# Designing a minibinder for an Actinocorallia DUF6086 protein

The chosen site on this DUF6086 family protein from Actinocorallia posed a problem of fit: a binder had to cover a largely hydrophobic, helical surface while accommodating the polar and charged side chains along its edges. All structures and binding effects described here were inferred by computation, and none was observed experimentally.

Target sequence, possibly one domain of the protein: MTWPADRIRWISVYFEHQGKTLWNPSTGLGRWYAALADAAAEVVQAPTGLTANDDDTYTVDLTALQVFTEKLRRSFFRTQNPLVHALIEAPLLISLVMLERGGIEPAPATEREAALLNKLEEYSRHMVAEP

Starting binder: MTKKERLERALRLVRAVRNPHIARYVPGAADPLEEFIRALENGDEIDEEDERFVLTLVDALSEALEKYGNSPN

This is the structural model for those sequences.
């Protein structure tokens, strides 16, 4: 059995910044995140910073992602609507983990934000980032 | 899009978000989504920004479901 020079990616995509893999999810999960993030970007009126490439990768502009993520975080804590929270929690937390891996720490959590942002460590443990 | 078509899309999404492979990305969305559908059917007043978030993201999820199927692997 021969193994290709790179790993065989059965059904996965790569979110990358300047050659560093920030997140390597399944194709389905990655595409769902990107679709939700792009839809949320329309609402918050800021681009996600995600660019889909032809080779199962997304190029991540961390400056744009930071602005988008800050606006999404603000929107999350502006409402108590449980459906809005259910729809944007994962895009928000995934974006924060990718920013942190790119060297951009999230703003400190206020007391109100602590319950949600305490989930970042759990998300990070499940977010594979193998090259 | 007609009211009937919108409800049919939303009901398919309720089933999809209960799938364990999808539910982990929109945790706990099924019951709130059903409640939102009922609010639309009744003509209930919904906060404008909340409605925009929901309709935009539900459309995106529905499109992703049709385009990529139920394989979020």
């Amino acid at each position: 059995m021969t193994w290709p020079a790179d790993r065989i990616r059965w059904i996965s995509v790569y979110f990358e910044h300047q050659g560093k893999t920030l997140w390597n999810p399944s194709t389905g999960l990655g595409r769902w995140y990107a679709a939700l993030a792009d839809a949320a970007a329309e609402v918050v009126q800021a681009p996600t910073g995600l660019t889909a490439n032809d080779d199962d990768t997304y190029t991540v502009d961390l400056t744009a992602l930071q602005v988008f993520t800050e606006k999404l975080r603000r929107s999350f804590f502006r409402t108590q609507n449980p459906l809005v929270h259910a729809l944007i929690e994962a895009p928000l937390l995934i974006s924060l983990v990718m920013l942190e891996r790119g060297g951009i720490e999230p703003a400190p959590a206020t007391e109100r934000e602590a319950a949600l942002l305490n989930k970042l460590e759990e998300y990070s443990r499940h977010m594979v980032a193998e090259p | 899009m007609t009211k009937k078509e919108r409800l049919e899309r939303a009901l398919r999404l309720v089933r999809a978000v209960r799938n364990p492979h999808i539910a982990r990305y929109v945790p706990g969305a099924a019951d709130p989504l059903e409640e939102f559908i009922r609010a639309l059917e009744n003509g209930d007043e919904i906060d404008e920004e909340d409605e925009r978030f929901v309709l935009t993201l539900v459309d995106a999820l529905s499109e992703a479901l049709e385009k990529y199927g139920n394989s979020p692997n």

The 73-residue starting binder, the initial lead, laid its fourth helix across the site, supported by its second and third. Each round applied substitutions to the current lead.

## Round 1: D50A and L57V

Both substitutions fell in binder helix 4. Asp50 had hydrogen-bonded to target Thr79 and touched Asn81 and Val84, while Leu57 had rested against target Leu36, Ala39, Ala40 and Leu87. The calculation strongly disfavored the pair, and the lead stood. The variant could not be placed reliably, perhaps because it gave up a polar anchor and hydrophobic bulk together.

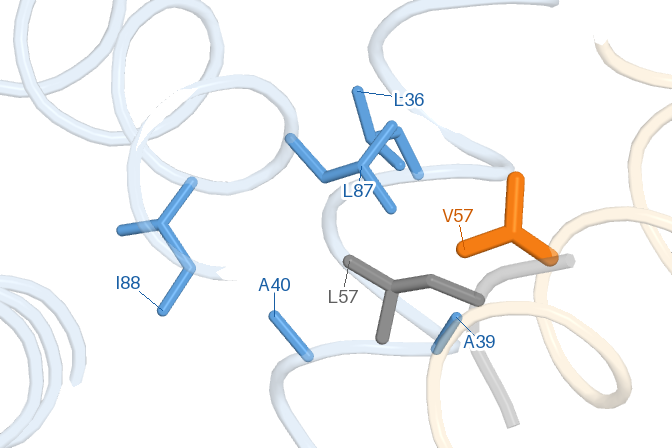
L57V near target Leu36, Ala39, Ala40 and Leu87, with the old side chain gray, the new one orange and target residues blue. Each close-up shows one of several predicted models, with close polar atoms joined by dashes; the text counts only contacts that most of the models share.

## Round 2: S62I and A64Q

Farther along helix 4, Ser62 had made no lasting target contact, and Ala64 had only grazed target Ala35. Predicted binding was improved, and this became the current lead. Gln64 reached target Trp32 and Ala35, whereas Ile62 stayed off the interface. Covering the tryptophan with a longer side chain plausibly helped, though neither substitution was tested alone.

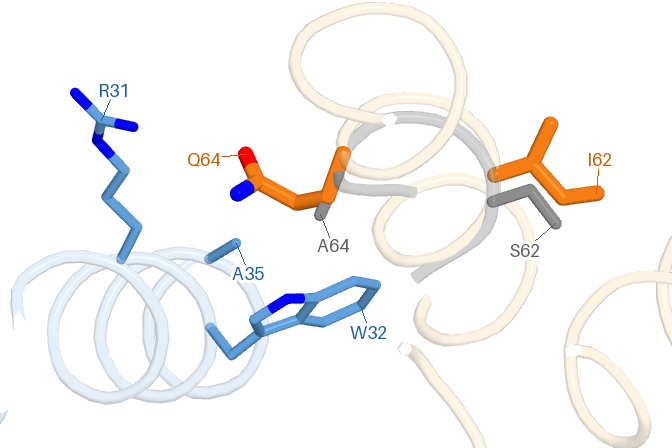
A64Q and S62I, shown with target Arg31, Trp32 and Ala35.

## Round 3: R52A and L57V

Binder Arg52 had leaned on target Val43, and Leu57 had occupied the patch around target Leu36 and Leu87. Predicted binding was reduced, so neither substitution was kept. Ala52 lost its contact, and Val57 retained only target Ala39 and Leu87. Binder Phe53 also slipped from target Val44 and Leu72 toward Leu87. The shorter side chains probably left this surface underfilled.

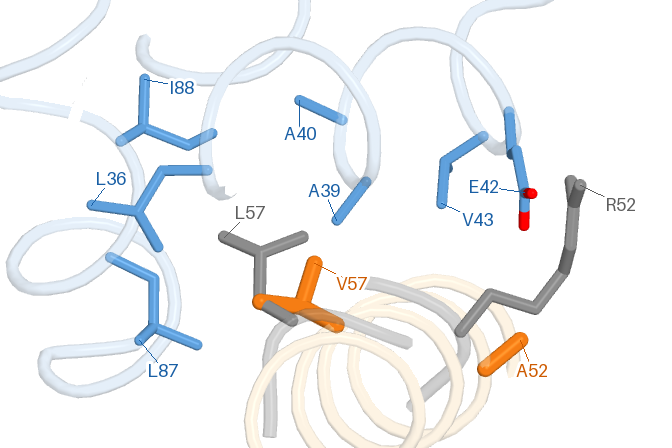
L57V and R52A beside target Leu36, Ala39, Ala40, Val43 and Leu87.

## Round 4: R24M, V26L and E35Q

Binder Arg24 in helix 2 and Glu35 in helix 3 had lacked steady contacts, while the loop residue Val26 had touched target Leu87. Predicted binding was essentially unchanged, and the lead was retained. Leu26 kept the same partner, Met24 stayed clear and Gln35 merely brushed target Pro82, so little new surface seemed to be buried.

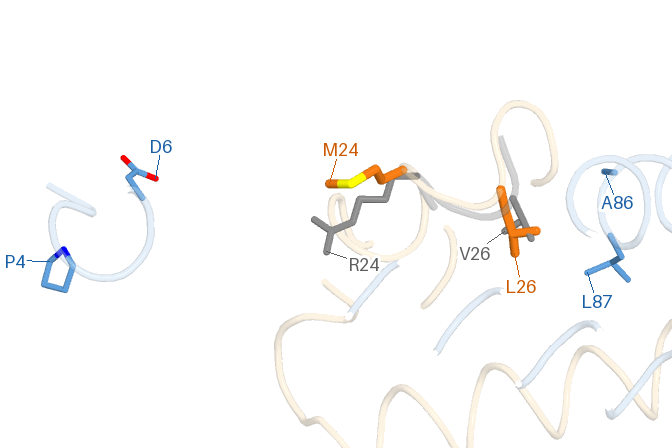
V26L and R24M, with target Pro4, Asp6, Ala86 and Leu87.

## Round 5: P32F and A60M

Pro32 in binder helix 3 had sat against target Pro82 and Leu83, and Ala60 in helix 4 had skimmed target Ala35 and Ala39. Predicted binding was sharply reduced, and the variant was dropped. Phe32 added target Ala86 and Met60 met Ala39, but the binder shifted. Its Tyr25 left target Trp32, its Val26 left Leu87, and its Glu49 lost a hydrogen bond to Ser75. Extra bulk in close quarters may have displaced it.

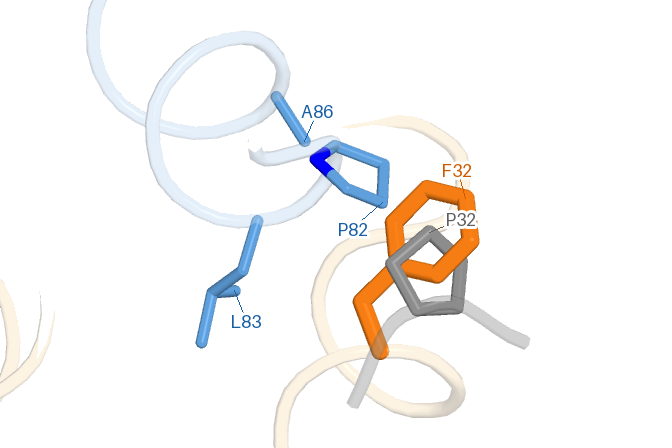
P32F next to target Pro82, Leu83 and Ala86.

## Round 6: R24Q and Q64M

Binder Arg24 had been off the interface, and Gln64 had covered target Trp32 and Ala35. The calculation showed no clear preference, leaving the lead in place. Gln24 made no steady contact, while Met64 kept both partners and added target Arg31. Elsewhere, binder Arg52 gained a hydrogen bond to the backbone of target Val43, and Val26 lost target Leu87. Reach seemed to matter more than polarity at position 64.

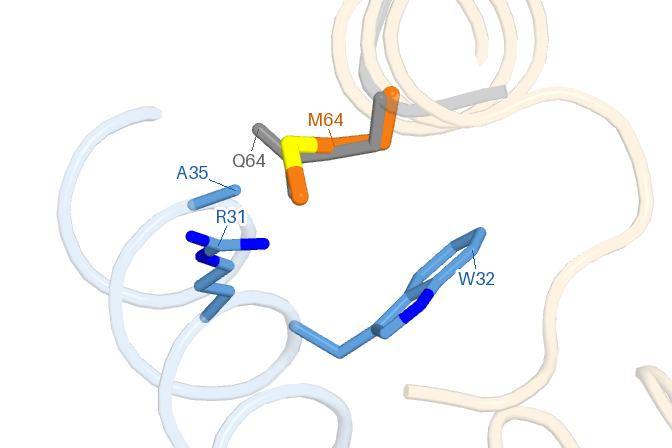
Q64M alongside target Arg31, Trp32 and Ala35.

## Round 7: R24K and L33H

Binder Arg24 had no regular partner, whereas Leu33 in helix 3 had lain against target Leu83. The pair was heavily disfavored by the calculation and discarded. No dependable binding geometry emerged. Since position 24 had tolerated methionine and glutamine, the likelier cause was the polar histidine ring replacing a leucine-to-leucine contact.

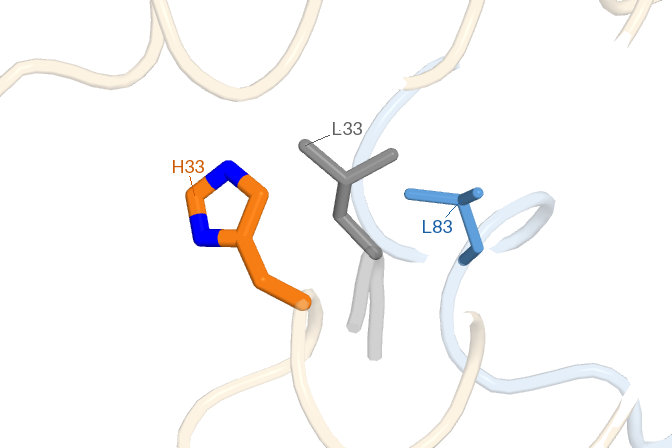
L33H overlaid on the earlier design's pose, beside target Leu83.

## Round 8: P32N, D50Y and P72A

Binder Pro32 had contacted target Pro82 and Leu83. Asp50 had formed a salt bridge with target Arg78 and a hydrogen bond with Thr79, also touching Asn81 and Val84. Pro72, in the binder's tail, had no steady contact. Predicted binding was greatly reduced, and the lead stayed. As in round 1, a variant lacking Asp50 had no trustworthy placement. That suggested the carboxylate was an anchor, although losing Pro32 could also have been responsible.

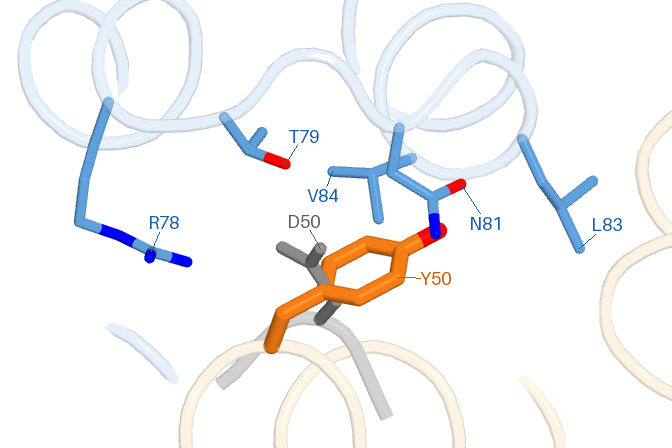
D50Y superimposed on the earlier design's pose, among target Arg78, Thr79, Asn81 and Val84.

## Round 9: A10L and V54I

Ala10 in binder helix 1 had been clear of the target, and Val54 in helix 4 had touched target Leu83 and Leu87. The calculation favored this variant, which became the current lead. Ile54 contacted target Leu83 and Val84, Leu10 remained off the interface, and binder Glu49 lost its hydrogen bond to target Ser75. Isoleucine may have filled the hydrophobic patch better, or Leu10 may have steadied the binder's fold.

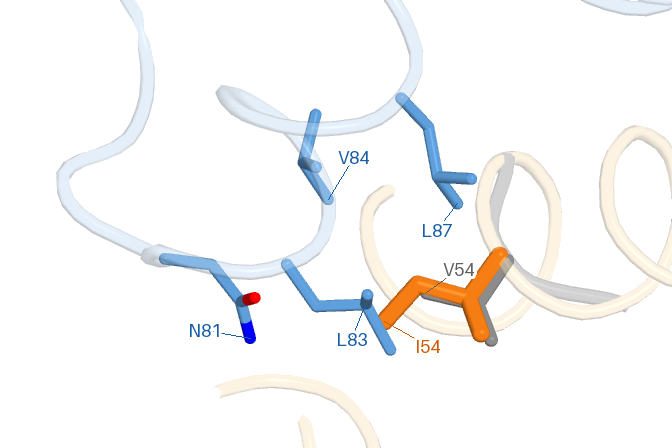
V54I facing target Leu83, Val84 and Leu87.

## Round 10: L57H and P72L

Binder Leu57 had nestled among target Leu36, Ala39, Ala40 and Leu87, while Pro72 had been unengaged. Predicted binding was reduced, and both substitutions were set aside. His57 exchanged target Leu36 for Ile88, and the new Leu72 reached target Trp32. Burying a polar ring among aliphatic groups probably cost more than any gain at the tail.

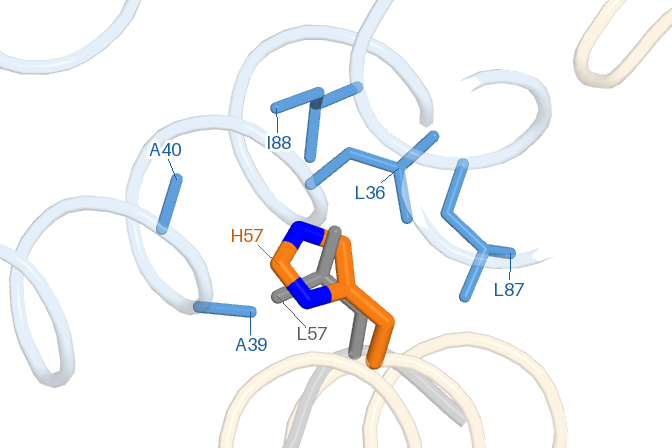
L57H amid target Leu36, Ala39, Ala40, Leu87 and Ile88.

## Round 11: Y25F and F53L

Tyr25 in binder helix 2 had lain over target Gly28, Leu29 and Trp32. Phe53 in helix 4 had filled a pocket lined by target Ala40, Val43, Val44, Leu72, Ser75, Val84 and Ile88. Predicted binding was about the same, so the lead remained. Phe25 preserved the tyrosine's contacts, suggesting that the hydroxyl was dispensable. Leu53 touched only target Val43, and the contacts did not explain why this retreat seemed to cost so little.

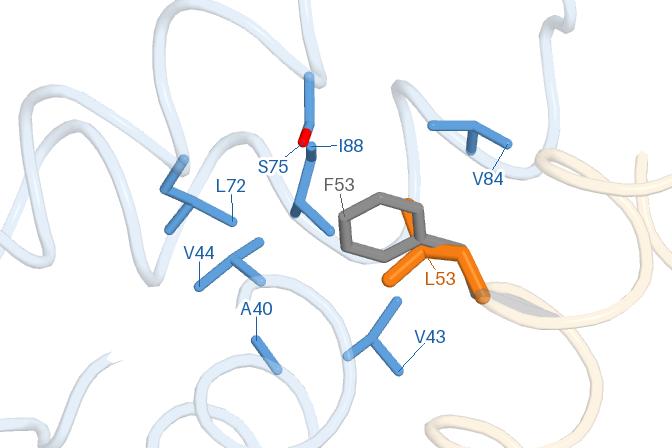
F53L at the pocket of target Ala40, Val43, Val44, Leu72 and Ile88.

## Round 12: F53L and N73D

Binder Phe53 had occupied that same pocket, and the terminal Asn73 had shared a backbone hydrogen bond with target Gly28. The calculation was indifferent, and neither substitution was adopted. Asp73 still bonded to the backbone of target Gly28 and also rested against it and Thr27. Leu53 again reached only target Val43, further evidence that filling the pocket was optional.

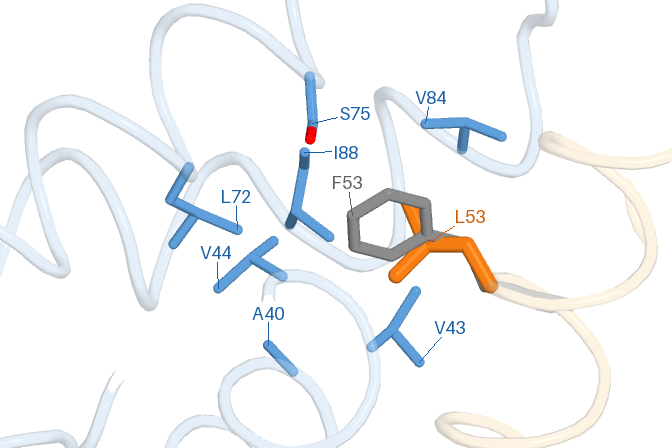
F53L with target Val43, Ser75, Val84 and Ile88.

## Round 13: L7I, F53L and L61M

Leu7 in binder helix 1 had no steady target contact, Phe53 had sat in its pocket, and Leu61 in helix 4 had met target Trp32 and Leu36. Predicted binding was improved, making this the current lead. Met61 kept both partners and extended to target Leu87, Leu53 touched only Val43, and Ile7 stayed off the interface. Binder Tyr25 gained a hydrogen bond to the backbone of target Leu29, while Asp50 lost target Asn81. Because F53L had appeared neutral, the flexible methionine's reach was a plausible explanation, though L7I could have contributed.

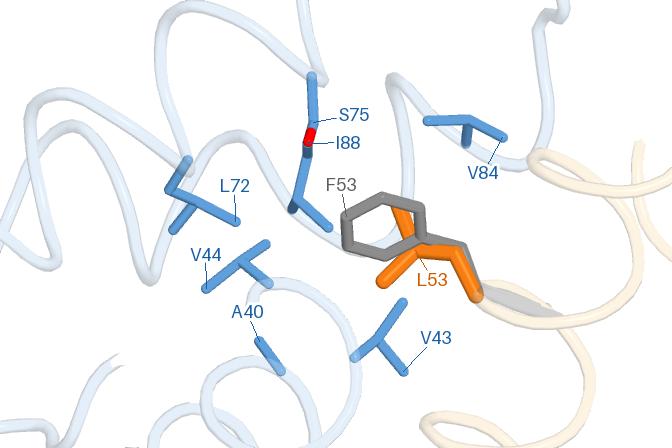
F53L near target Ala40, Val43, Val44 and Leu72.

## Round 14: Y25L and L53N

Binder Tyr25 had covered target Gly28, Leu29 and Trp32 and bonded to the Leu29 backbone, while Leu53 had touched target Val43. The calculation disfavored the variant, and the lead held. Leu25 lost target Gly28 and the hydrogen bond, and Asn53 still met Val43. Losing the broad ring, placing an amide beside a hydrophobic pocket, or both could account for the decline.

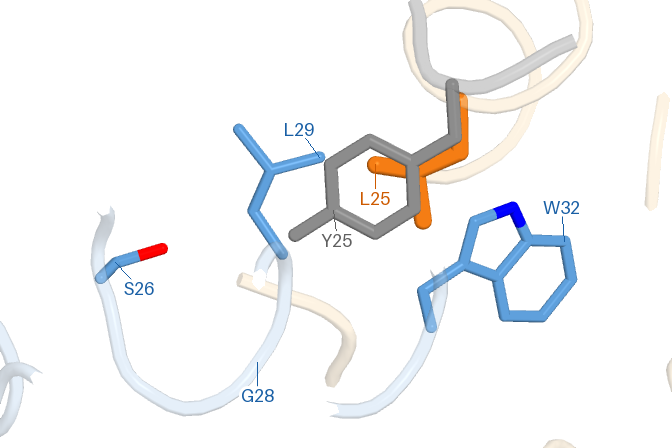
Y25L beside target Ser26, Gly28, Leu29 and Trp32.

## Round 15: R52L and L53F

Binder Arg52 and Leu53 had both rested on target Val43. With predicted binding effectively unchanged, the lead was kept. Leu52 preserved that contact, suggesting that the arginine's charge was unnecessary. Phe53 refilled its pocket, but binder Leu57 lost target Leu36, which may have offset any benefit.

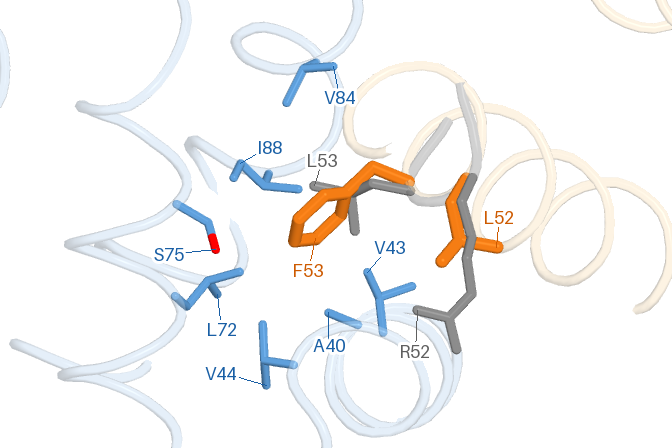
L53F and R52L, with target Ala40, Val43, Val44, Leu72 and Ile88.

## Round 16: Y25L, L53Y and T56K

Binder Tyr25 had lain across target Gly28, Leu29 and Trp32, Leu53 had touched target Val43, and Thr56 had contacted target Ala39 and Val43. Predicted binding was reduced, and the lead was not replaced. Tyr53 entered the pocket and hydrogen-bonded to target Ser75, while Lys56 traded Ala39 for a salt bridge with Glu42. However, Leu25 again lost target Gly28 and the backbone bond, and binder Asp50 shifted its packing from target Thr79 to Asn81. Y25L, shared with round 14, was the natural suspect, although it was never isolated.

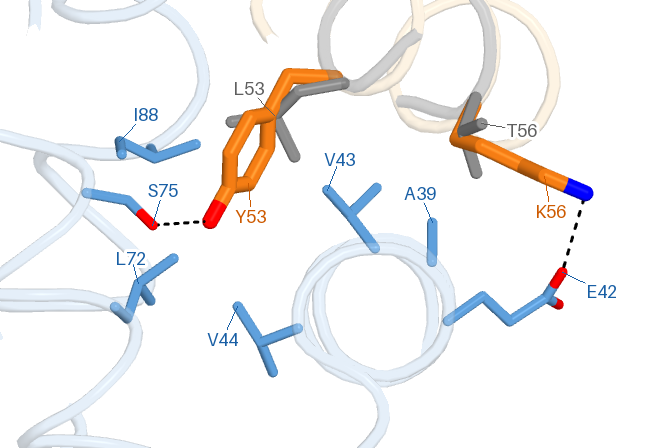
L53Y and T56K among target Ala39, Glu42, Val43 and Ser75.

## The resulting design

The best design came from round 13 and carried L7I, A10L, F53L, V54I, L61M, S62I and A64Q. Its predicted binding was greatly improved over the start, with a confidently modelled interface.

Final binder: MTKKERIERLLRLVRAVRNPHIARYVPGAADPLEEFIRALENGDEIDEEDERLILTLVDAMIEQLEKYGNSPN

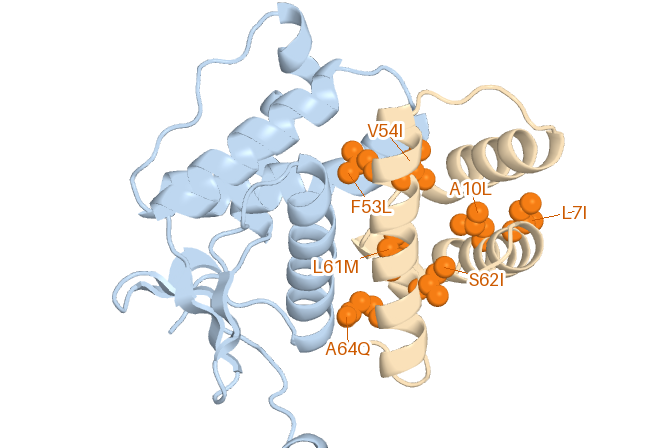
The whole final complex, with the target pale blue, the binder pale orange and side chains differing from the start as orange spheres.

## What this target wants

The predictions favored a hydrophobic face on binder helix 4, with Ile54, Leu57 and Met61 covering target Leu36, Leu83, Val84 and Leu87. Around target Trp32, they favored an aromatic ring at binder position 25 and a long side chain, glutamine or methionine, at 64. Binder Pro32, Leu33 and Phe36 enclosed target Leu83. At the polar edge, binder Asp47, Glu49 and Asp50 paired with target Arg78, and Asp50 also bonded to Thr79. Binder position 53 accepted leucine or phenylalanine, and 52 accepted arginine or leucine.

The calculation disfavored variants that replaced binder Asp50 or Pro32, put histidine at 33 or 57, shortened 52 and 57, enlarged 60, or removed the ring at 25. Because these substitutions came in combinations, each warning remained an inference. Overall, the predictions favored modest extensions of hydrophobic coverage that preserved the acidic anchor and the binder's pose.